Target sequence: MERFKARARSLRASQTNAEAKLWQALRNRRLARWKFRRQHPIDRYVVDFVTLDGKLTVEVDGATHSTSSELKRDEARTKVLEACGFLVVRVTNTDVYENLEGVLETIETSLRFE

Starting antibody Fv: VH: QVQLQESGPGLVKPSETLSLTCTVSGFSVSRGQSHWVRQAPGKGLEWLGVIIGNRSTAYNTPFTSRLTISVDTSKNQFSLKLSSVTAADTAVYYCARFELPATWHWGQGTLVTVSS VL: EIVLTQSPDFQSVTPKEKVTITCRASQSVGSSLHWYQQKPDQSPKLLIKHASTLESGIPSRFSGSGSGTDFTLTINSLEAEDAATYYCQQLYSSSITFGQGTKLEIK

Computed backbone of the complex, before any changes:
């Protein structure tokens, strides 16, 4: 019980830390002056990050989304966000920790070409 | 794995429209960035333009009046149309996709010759 | 438009030598500079991303360095298969540009 609870807390903390790391790079118009918001409602979902002016969302997914029901929920969520006019960029915790420059480059170039 | 394949006529007459299609497998064309790049014989790489997902386009300045990039989500394809071509448009045309984690995938290229 | 100027345009090299190719940007691109290899009749192949990160599957003899305006691609013990044309690419601005290319040939 204790080892399982400690492992579960560690996994949740890792996901929260990745979101916090990305937010530090997006907040206060730090990425090319775009205004990003976190934990923002769009339709029936709450997205990790969004720029409303740029019509782009960023979702930070854990590396262990492997069940078929999780994949179906992710696809349904993405289709709703796209139907609302948003481009959806999905990144993993590992992407944020080990390739933050690549994550930011993908977000920024997707916005700059608009 | 992501794979890209260019298709279209290899010979186009001057003043006509060059039309190419890139078929994408492994990823949805409605996400990420779909680019066209060309290379004239013996010359360097020249970026033509991009379509972001299935909505926004940006074109390199010399091509803004002649270039159209579009997406067909039902076939998972994106396309290039370049109007009013001349011999200067003879090149190998590459489709390319820029996808996370900031990785480029390139097609094999297709030679298009513009001659009368 | 950000202009990328490579140096040299051409170099004839001996196997096992160290080769250095430079790319200068007309204005800062931070670390949004990438290096490609293109062999005859092939599409470009990504070698280095974000100035210094080796792409998966690329031999460790390739490395990149620099930031801002001055960038370097290094091949640290050239192999015969490295004969190719090399391009830098910036992805910082809204208009993507490539350097003019550096052709390496084997002596």
């Amino acid at each position: 019980m204790e080892r399982f609870k400690a492992r579960a807390r560690s996994l949740r903390a890792s996901q929260t830390n990745a979101e916090a790391k990305l937010w530090q790079a997006l907040r206060n118009r730090r990425l090319a002056r775009w205004k990003f918001r976190r934990q923002h409602p769009i339709d029936r979902y709450v997205v990790d990050f969004v720029t409303l002016d740029g019509k782009l969302t960023v979702e930070v997914d854990g590396a262990t989304h492997s069940t078929s029901s999780e994949l179906k929920r992710d696809e349904a969520r993405t289709k709703v966000l796209e139907a609302c006019g948003f481009l959806v960029v999905r990144v993993t915790n590992t992407d944020v920790y080990e390739n933050l420059e690549g994550v930011l480059e993908t977000i920024e170039t997707s916005l700059r070409f608009e | 794995q992501v794979q890209l394949q260019e298709s279209g006529p290899g010979l186009v007459k001057p003043s006509e429209t060059l039309s190419l299609t890139c078929t994408v497998s492994g990823f949805s064309v409605s996400r990420g960035q779909s680019h066209w790049v060309r290379q004239a014989p013996g010359k360097g790489l020249e970026w033509l333009g991009v379509i972001i997902g299935n909505r926004s386009t940006a074109y390199n300045t010399p091509f803004t009046s002649r270039l159209t990039i579009s997406v067909d989500t039902s076939k998972n394809q994106f396309s290039l149309k370049l109007s009013s071509v001349t011999a200067a448009d003879t090149a190998v045309y590459y489709c390319a996709r820029f996808e996370l984690p900031a990785t480029w995938h390139w097609g094999q290229g297709t030679l298009v010759t513009v001659s009368s | 438009e950000i202009v990328l100027t490579q140096s040299p345009d051409f170099q004839s090299v001996t196997p096992k030598e160290k080769v250095t190719i430079t790319c200068r940007a007309s204005q800062s691109v931070g670390s949004s500079l990438h290096w490609y290899q293109q062999k005859p009749d092939q599409s470009p192949k990504l070698l280095i991303k974000h100035a210094s990160t080796l792409e998966s599957g690329i031999p460790s003899r390739f490395s990149g360095s620099g930031s801002g305006t001055d960038f370097t691609l290094t091949i640290n013990s050239l192999e015969a298969e490295d004969a190719a044309t090399y391009y830098c690419q910036q992805l910082y601005s809204s208009s993507i540009t490539f350097g003019q290319g550096t052709k390496l040939e084997i002596k």

The target is a DUF559 domain-containing protein from Hyphomicrobiales. The site centres on a helix bearing Glu105, Thr106, Thr109, Ser110 and Arg112, followed by Phe113 in a loop. A neighbouring strand adds the nonpolar Leu87, Val89 and Val91.

Binder residues are marked VH or VL, unmarked residues belong to the target, and numbering runs sequentially along each chain. Every structure and binding outcome here is a computed prediction, not a measurement. Each design is made from and compared with the reference, the best variant so far.

## Design 1

Do VH Arg55→Lys and VH Leu100→Ile favour or disfavour binding?

Prediction: They do neither, and the starting design remains the reference.

In CDR-H2, either basic side chain at VH 55 only grazes the target. In CDR-H3, VH Ile100 still packs against Val91 and Thr106, trading Val89 for Asp95. Both changes largely preserve the chemistry.

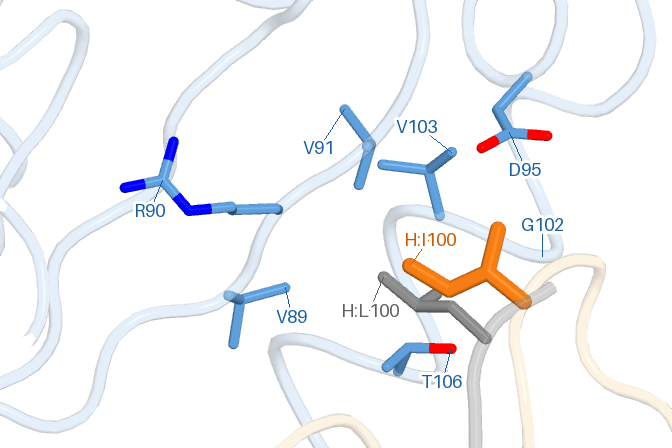
VH Leu100→Ile beside Val89, Val91, Asp95 and Thr106, with the old side chain gray, the new one orange and the target blue. The close-ups each come from a single predicted structure, whose polar contacts are dashed; the text counts only contacts that most of the models share.

## Design 2

Might VL Ser31→Asn with VL Ser94→Asp be expected to bind more poorly?

Prediction: Yes, poorer binding is expected.

In the reference, VL Ser31 in CDR-L1 brushes Glu101, and VL Ser94 in CDR-L3 rests against Arg112. Aspartate could in principle pair with that arginine, but the variant has no reliable pose to explain the result.

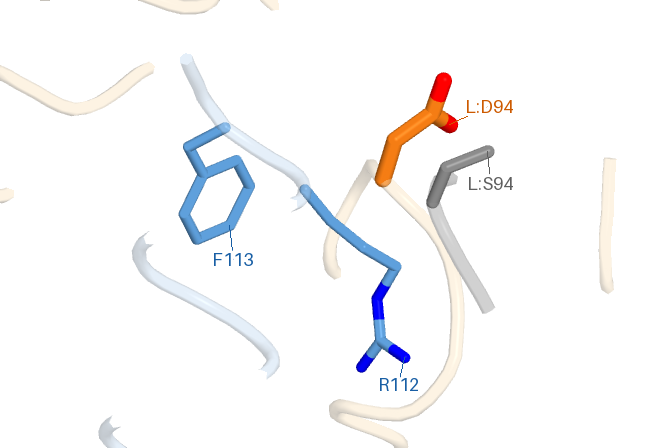
VL Ser94→Asp near Arg112 and Phe113.

## Design 3

Is the variant with VH Arg31→Asp and VH Phe98→Tyr going to bind worse?

Prediction: Yes, worse.

VH Arg31 in CDR-H1 has no consistent contact in this reference, while VH Phe98 in CDR-H3 lies against Glu105 and Thr106. The reversed charge or the added hydroxyl could be responsible, but the new pose is uncertain.

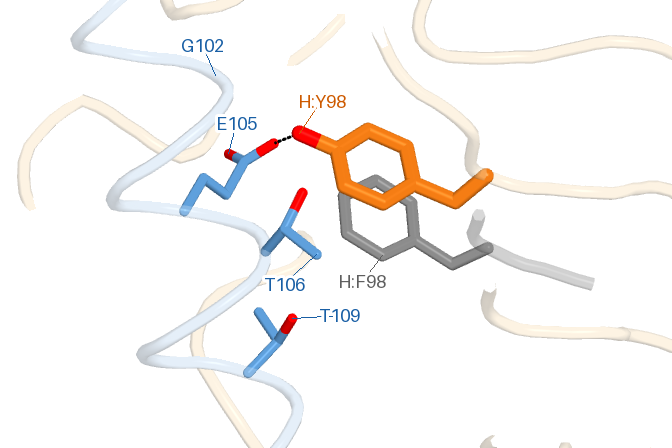
VH Phe98→Tyr with Glu105, Thr106 and Thr109.

## Design 4

Could you tell me whether VH Ala58→Pro and VL Ser95→Thr make this a weaker binder?

Prediction: Yes, a weaker binder.

VH Ala58 in CDR-H2 touches Phe113, whereas VL Ser95 in CDR-L3 has no steady partner. Proline may distort the backbone beside Phe113, though no dependable structure supports that inference.

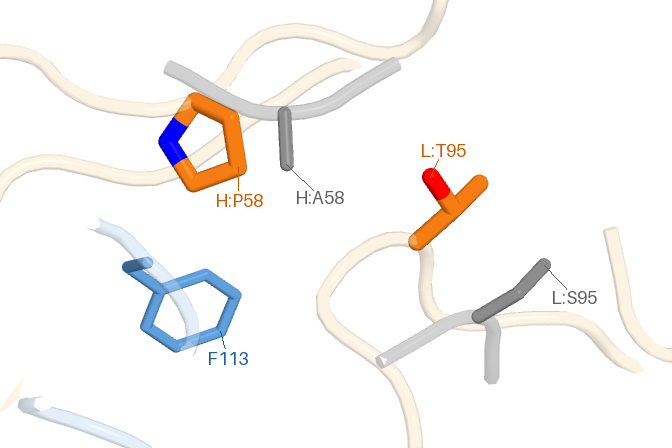
VH Ala58→Pro and VL Ser95→Thr with Phe113.

## Design 5

Does binding survive VH Gln33→Trp and VH Val50→Ile intact?

Prediction: No, it weakens.

VH Gln33 in CDR-H1 hydrogen-bonds to Thr109, and both it and VH Val50 in CDR-H2 pack against Phe113. The variant cannot be placed confidently, but two larger side chains might crowd that ring, and the glutamine amide is gone.

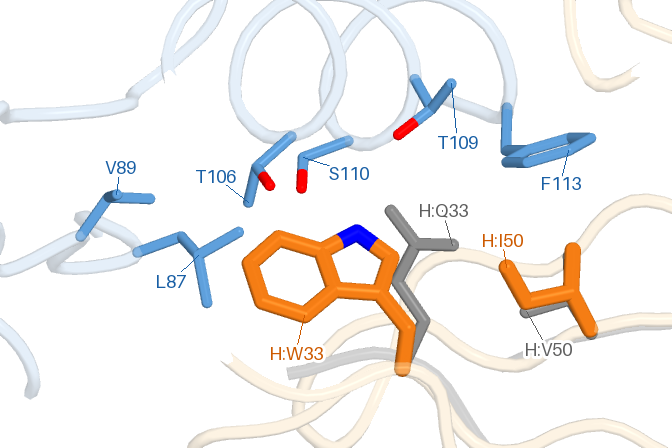
VH Gln33→Trp and VH Val50→Ile laid onto the reference pose near Thr109 and Phe113.

## Design 6

Does VH Ile52→Val favour or disfavour binding?

Prediction: It favours binding strongly, and this becomes the reference.

One carbon smaller, this CDR-H2 residue keeps Ser110 and Phe113 but releases Leu87. Elsewhere, VH His35 leaves Phe113, while the backbones of VH Ala102 and VL Ser93 gain hydrogen bonds to Thr106 and Arg112, respectively. A compact nonpolar group here may let the other loops settle closer to the helix.

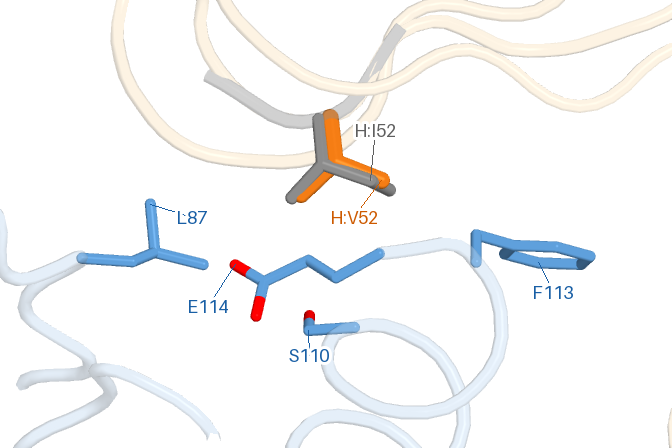
VH Ile52→Val among Leu87, Ser110 and Phe113.

## Design 7

Might the VL Ser94→Ile variant bind more poorly?

Prediction: Yes, much poorer binding is expected.

The serine now only skims Arg112 and Phe113. A bulky, branched replacement may not fit there, although the variant yields no trustworthy pose.

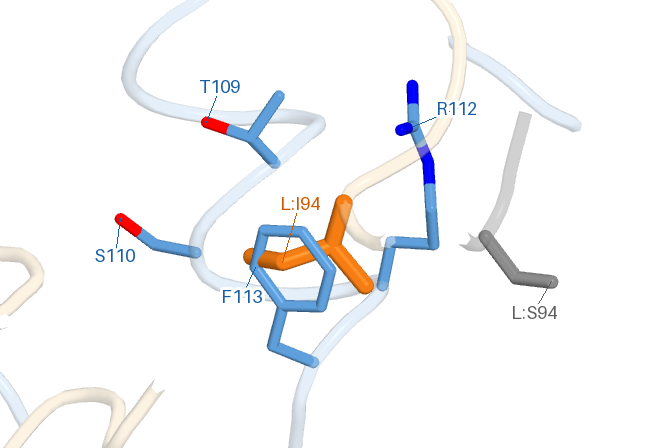
VL Ser94→Ile laid onto the reference pose beside Arg112 and Phe113.

## Design 8

Is VH Gln33→Ser with VH Val52→Thr going to bind worse?

Prediction: Yes, far worse.

VH Gln33 hydrogen-bonds to Thr109 and Ser110, and VH Val52 sits against Ser110 and Phe113. Serine may be too short to keep those bonds, and threonine brings a hydroxyl to a nonpolar contact. The new arrangement is unresolved.

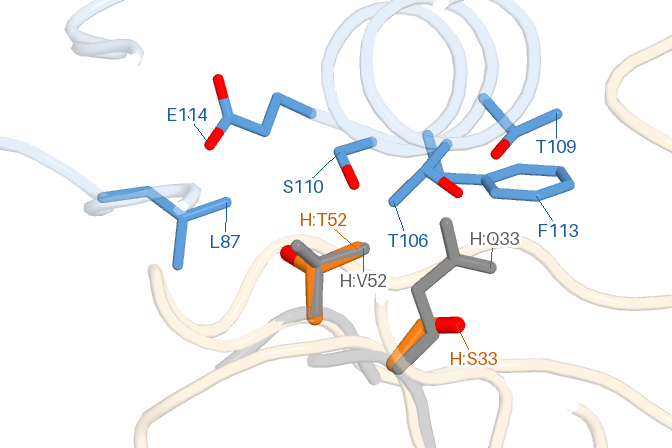
VH Gln33→Ser and VH Val52→Thr laid onto the reference pose near Thr109, Ser110 and Phe113.

## Design 9

Would you say VH Arg31→Val and VH Ser56→Asn make a weaker binder?

Prediction: Yes, a much weaker one.

In this reference, VH Arg31 forms salt bridges with Glu75 and Glu82, despite nearby Lys79. Valine loses both and hardly reaches the target. In CDR-H2, VH Asn56 keeps its packing against Glu114, adds a hydrogen bond to it and touches Leu87. The lost charge pairs plausibly outweigh these gains.

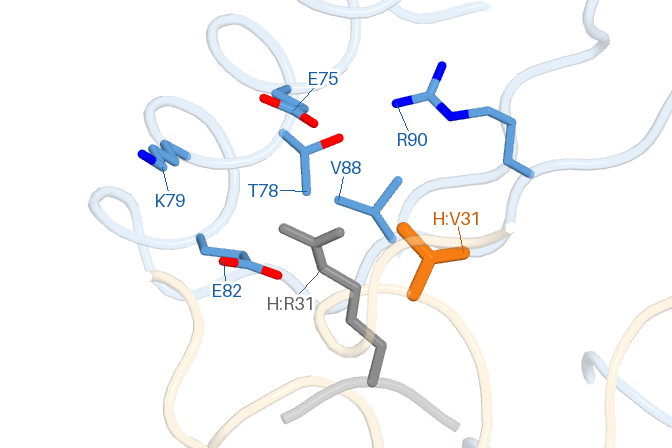
VH Arg31→Val with Glu75, Lys79 and Glu82.

## Design 10

Does binding survive VH Pro101→Asp intact?

Prediction: No, it weakens greatly.

This CDR-H3 proline rests on Asp95, and its backbone hydrogen-bonds to Asn99. No reliable pose emerges for the variant, but aspartate might repel Asp95 or loosen a loop that proline stiffens.

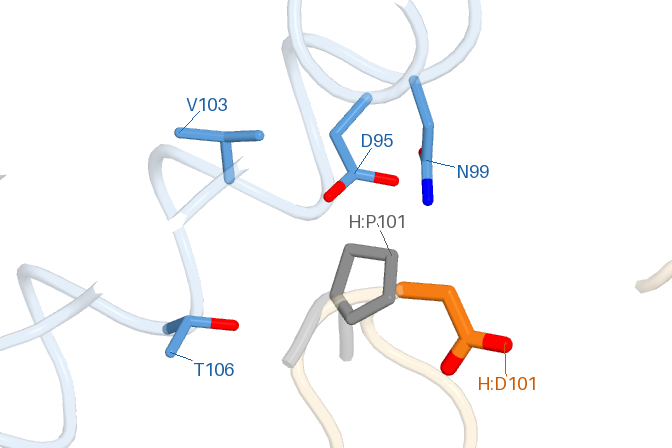
VH Pro101→Asp near Asp95, Asn99 and Val103.

## Design 11

Do VH Ala58→Gly and VL Tyr92→Phe favour or disfavour binding?

Prediction: They favour it, and both enter the reference.

VH Gly58 gives up most of its contact with Phe113, while VL 92 in CDR-L3 keeps its backbone bond to Arg112. Elsewhere, VH Arg55 gains hydrogen bonds to the backbone of Gly54 and Lys55, and VH Gln33 packs against Thr109, though VH Val52 and VL Ile96 leave Phe113. The benefit may come from this resettling, and neither change can be credited alone.

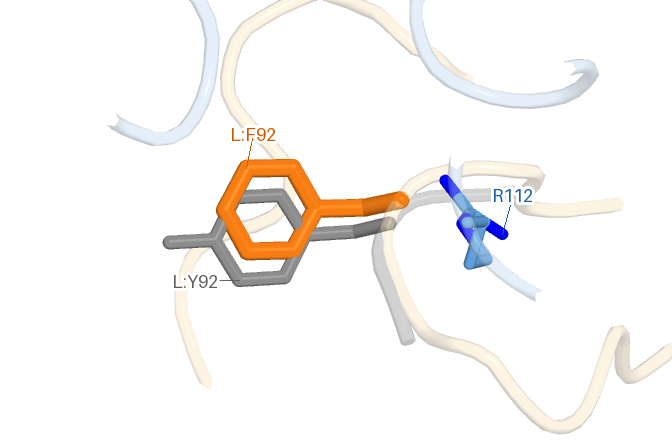
VL Tyr92→Phe beside Arg112.

## Design 12

Might VH Val52→Tyr with VH Pro101→Gly be expected to bind more poorly?

Prediction: Yes, far more poorly.

VH Val52 touches Ser110, and VH Pro101 packs against Asp95 and Val103. Tyrosine may be too large, while glycine removes the proline ring and its rigidity. With the pose uncertain, both explanations remain guesses.

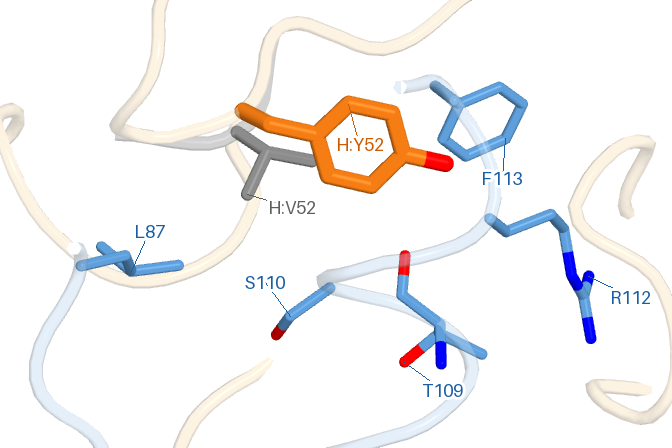
VH Val52→Tyr laid onto the reference pose near Leu87, Ser110 and Phe113.

## Design 13

Is VL His50→Gln with VL Phe92→Thr going to bind worse?

Prediction: Yes, worse.

In CDR-L2, glutamine retains histidine's contact with Glu101 and hydrogen bond to Glu105, and also touches Gly102. VL Thr92 keeps the backbone bond to Arg112. These local contacts do not explain the decline, though hydrogen bonds lost elsewhere, from VH Ser56 to Glu114 and VH Ala102 to Thr106, may contribute.

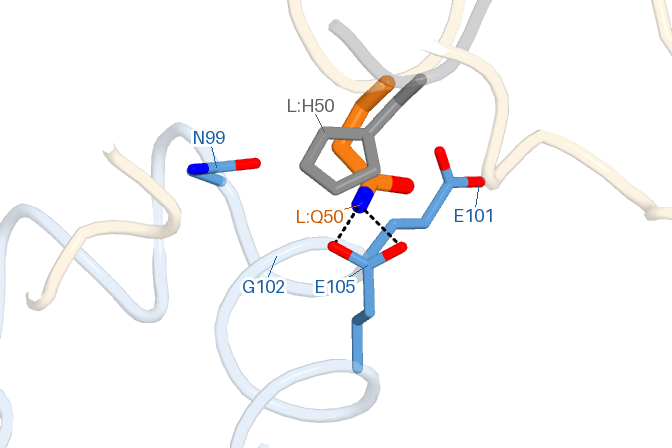
VL His50→Gln with Glu101, Gly102 and Glu105.

## Design 14

Can you tell me whether VH Val52→Leu and VH Ser56→Arg weaken the binder?

Prediction: Yes, considerably.

VH Leu52 reaches Leu87 as well as Ser110. VH Arg56 trades serine's Phe113 packing and Glu114 hydrogen bond for bonds to the backbone of Gly54 and Lys55. The pose shifts, and VH Arg31 loses both salt bridges, suggesting that extra bulk in CDR-H2 can cost contacts farther away.

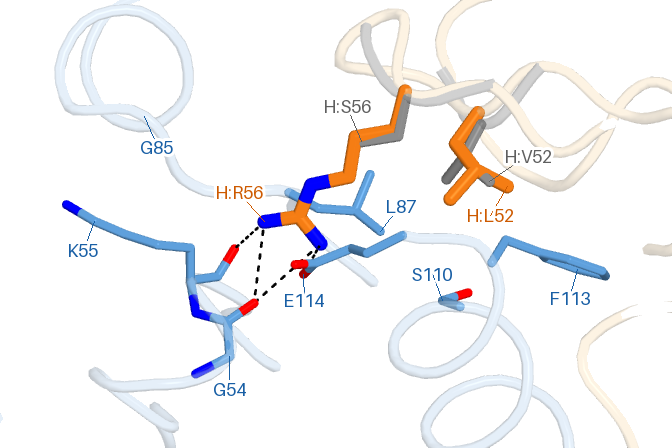
VH Val52→Leu and VH Ser56→Arg near Gly54, Lys55, Leu87 and Ser110, with the reference laid onto the new pose.

## Design 15

Does binding survive VH Arg31→Gln and VH Phe98→Arg intact?

Prediction: No, it weakens sharply.

Neutral VH Gln31 offers a hydrogen bond to Glu82 in place of the salt bridges. VH Arg98 exchanges packing against Thr106 for a salt bridge with Glu105 and a hydrogen bond to Thr109, while VH Ser56 loses its bond to Glu114. The new polar contacts apparently fail to compensate.

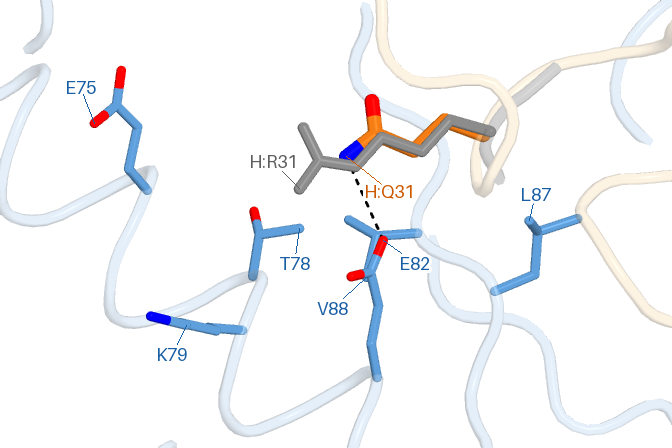
VH Arg31→Gln near Glu75 and Glu82.

## Design 16

Do VH Leu100→Val and VL Phe92→Glu favour or disfavour binding?

Prediction: They favour it, and both are carried forward.

VH Val100 keeps Val89 and Thr106 and swaps Arg90 for Val91 and Val103, while VH Pro101 gains packing against Asn99. VL Glu92 keeps the backbone bond to Arg112, with no salt bridge modelled. Valine may nestle better into the nonpolar patch, but its share of the gain is not isolated.

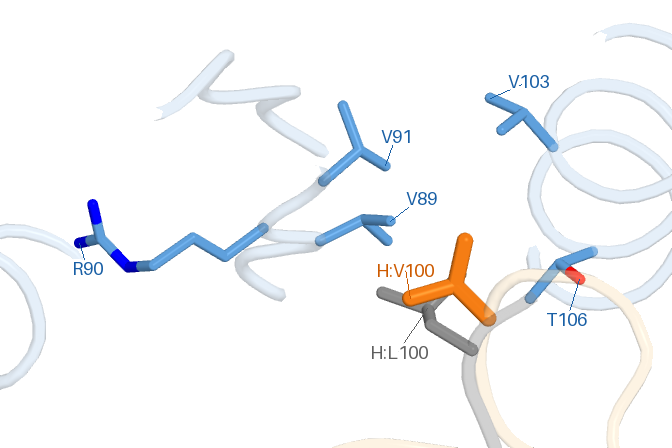
VH Leu100→Val among Val89, Val91, Val103 and Thr106.

## Design 17

Might the VH Arg55→Gln variant bind more poorly?

Prediction: Yes, poorer binding is expected.

The arginine bonds to the backbone of Gly54 and Lys55, lies against Leu87 and forms a salt bridge with Glu114. Glutamine holds no steady contact, so both reach and positive charge probably matter in this reference.

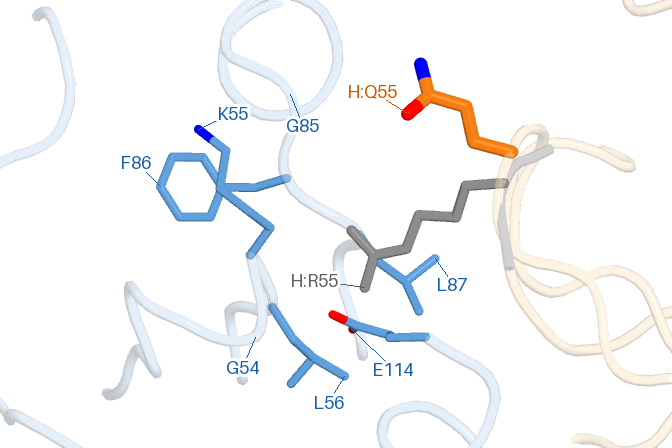
VH Arg55→Gln with Gly54, Lys55, Leu87 and Glu114.

## Design 18

Is VH Arg31→Thr with VL Leu91→Ile going to bind worse?

Prediction: Yes, worse.

Threonine forfeits the salt bridges to Glu75 and Glu82, although VH Ser30 picks up a hydrogen bond to Glu82. In CDR-L3, VL Ile91 preserves the contacts with Glu105 and Arg112 and adds Thr109. The missing arginine seems the likelier cause.

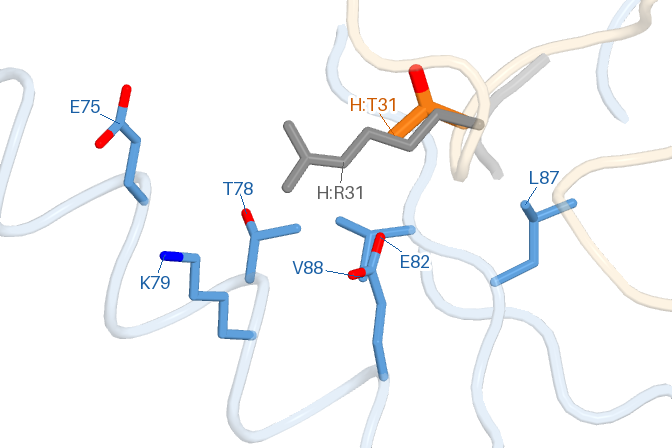
VH Arg31→Thr near Glu75, Glu82 and Leu87.

## What does this target want from a binder?

Design 16 is the best overall and is predicted to bind far better than the start. It carries VH Ile52→Val, VH Ala58→Gly, VH Leu100→Val and VL Tyr92→Glu.

Its sequence: VH: QVQLQESGPGLVKPSETLSLTCTVSGFSVSRGQSHWVRQAPGKGLEWLGVIVGNRSTGYNTPFTSRLTISVDTSKNQFSLKLSSVTAADTAVYYCARFEVPATWHWGQGTLVTVSS VL: EIVLTQSPDFQSVTPKEKVTITCRASQSVGSSLHWYQQKPDQSPKLLIKHASTLESGIPSRFSGSGSGTDFTLTINSLEAEDAATYYCQQLESSSITFGQGTKLEIK

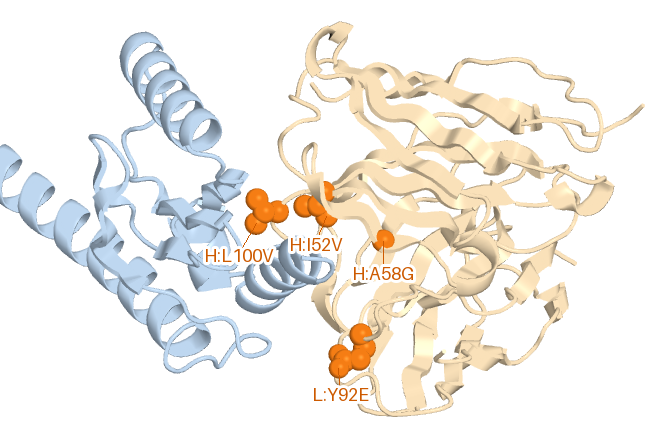
The final complex, with the target pale blue, the binder pale orange and side chains that differ from the start as orange spheres.

The predictions favour compact nonpolar side chains at the centre: valine at VH 52 against Ser110, proline at VH 101 by Asp95 and Asn99, and, less certainly, valine at VH 100 on the patch of target valines.

Around these, they favour arginine at VH 31 for Glu75 and Glu82, and at VH 55 for Glu114 and the backbone of Gly54 and Lys55. Polar groups hold the helix: VH Gln33 bonds to Thr109 and Ser110, and VL Ser32, VL His34 and VL His50 bond to Glu105. VH Phe98 covers Thr106, while VH Val50, VH Ser56 and VL Ser94 meet Phe113. Arg112 is held by the backbone of VL 91 to 93.

The clearest things to avoid are isoleucine at VH 52 or VL 94, aspartate at VH 101 and glutamine at VH 55. Paired changes also argue against removing the charge at VH 31 or adding bulk around Phe113. Even a side chain that gains contacts can accompany weaker predicted binding when salt bridges elsewhere are lost.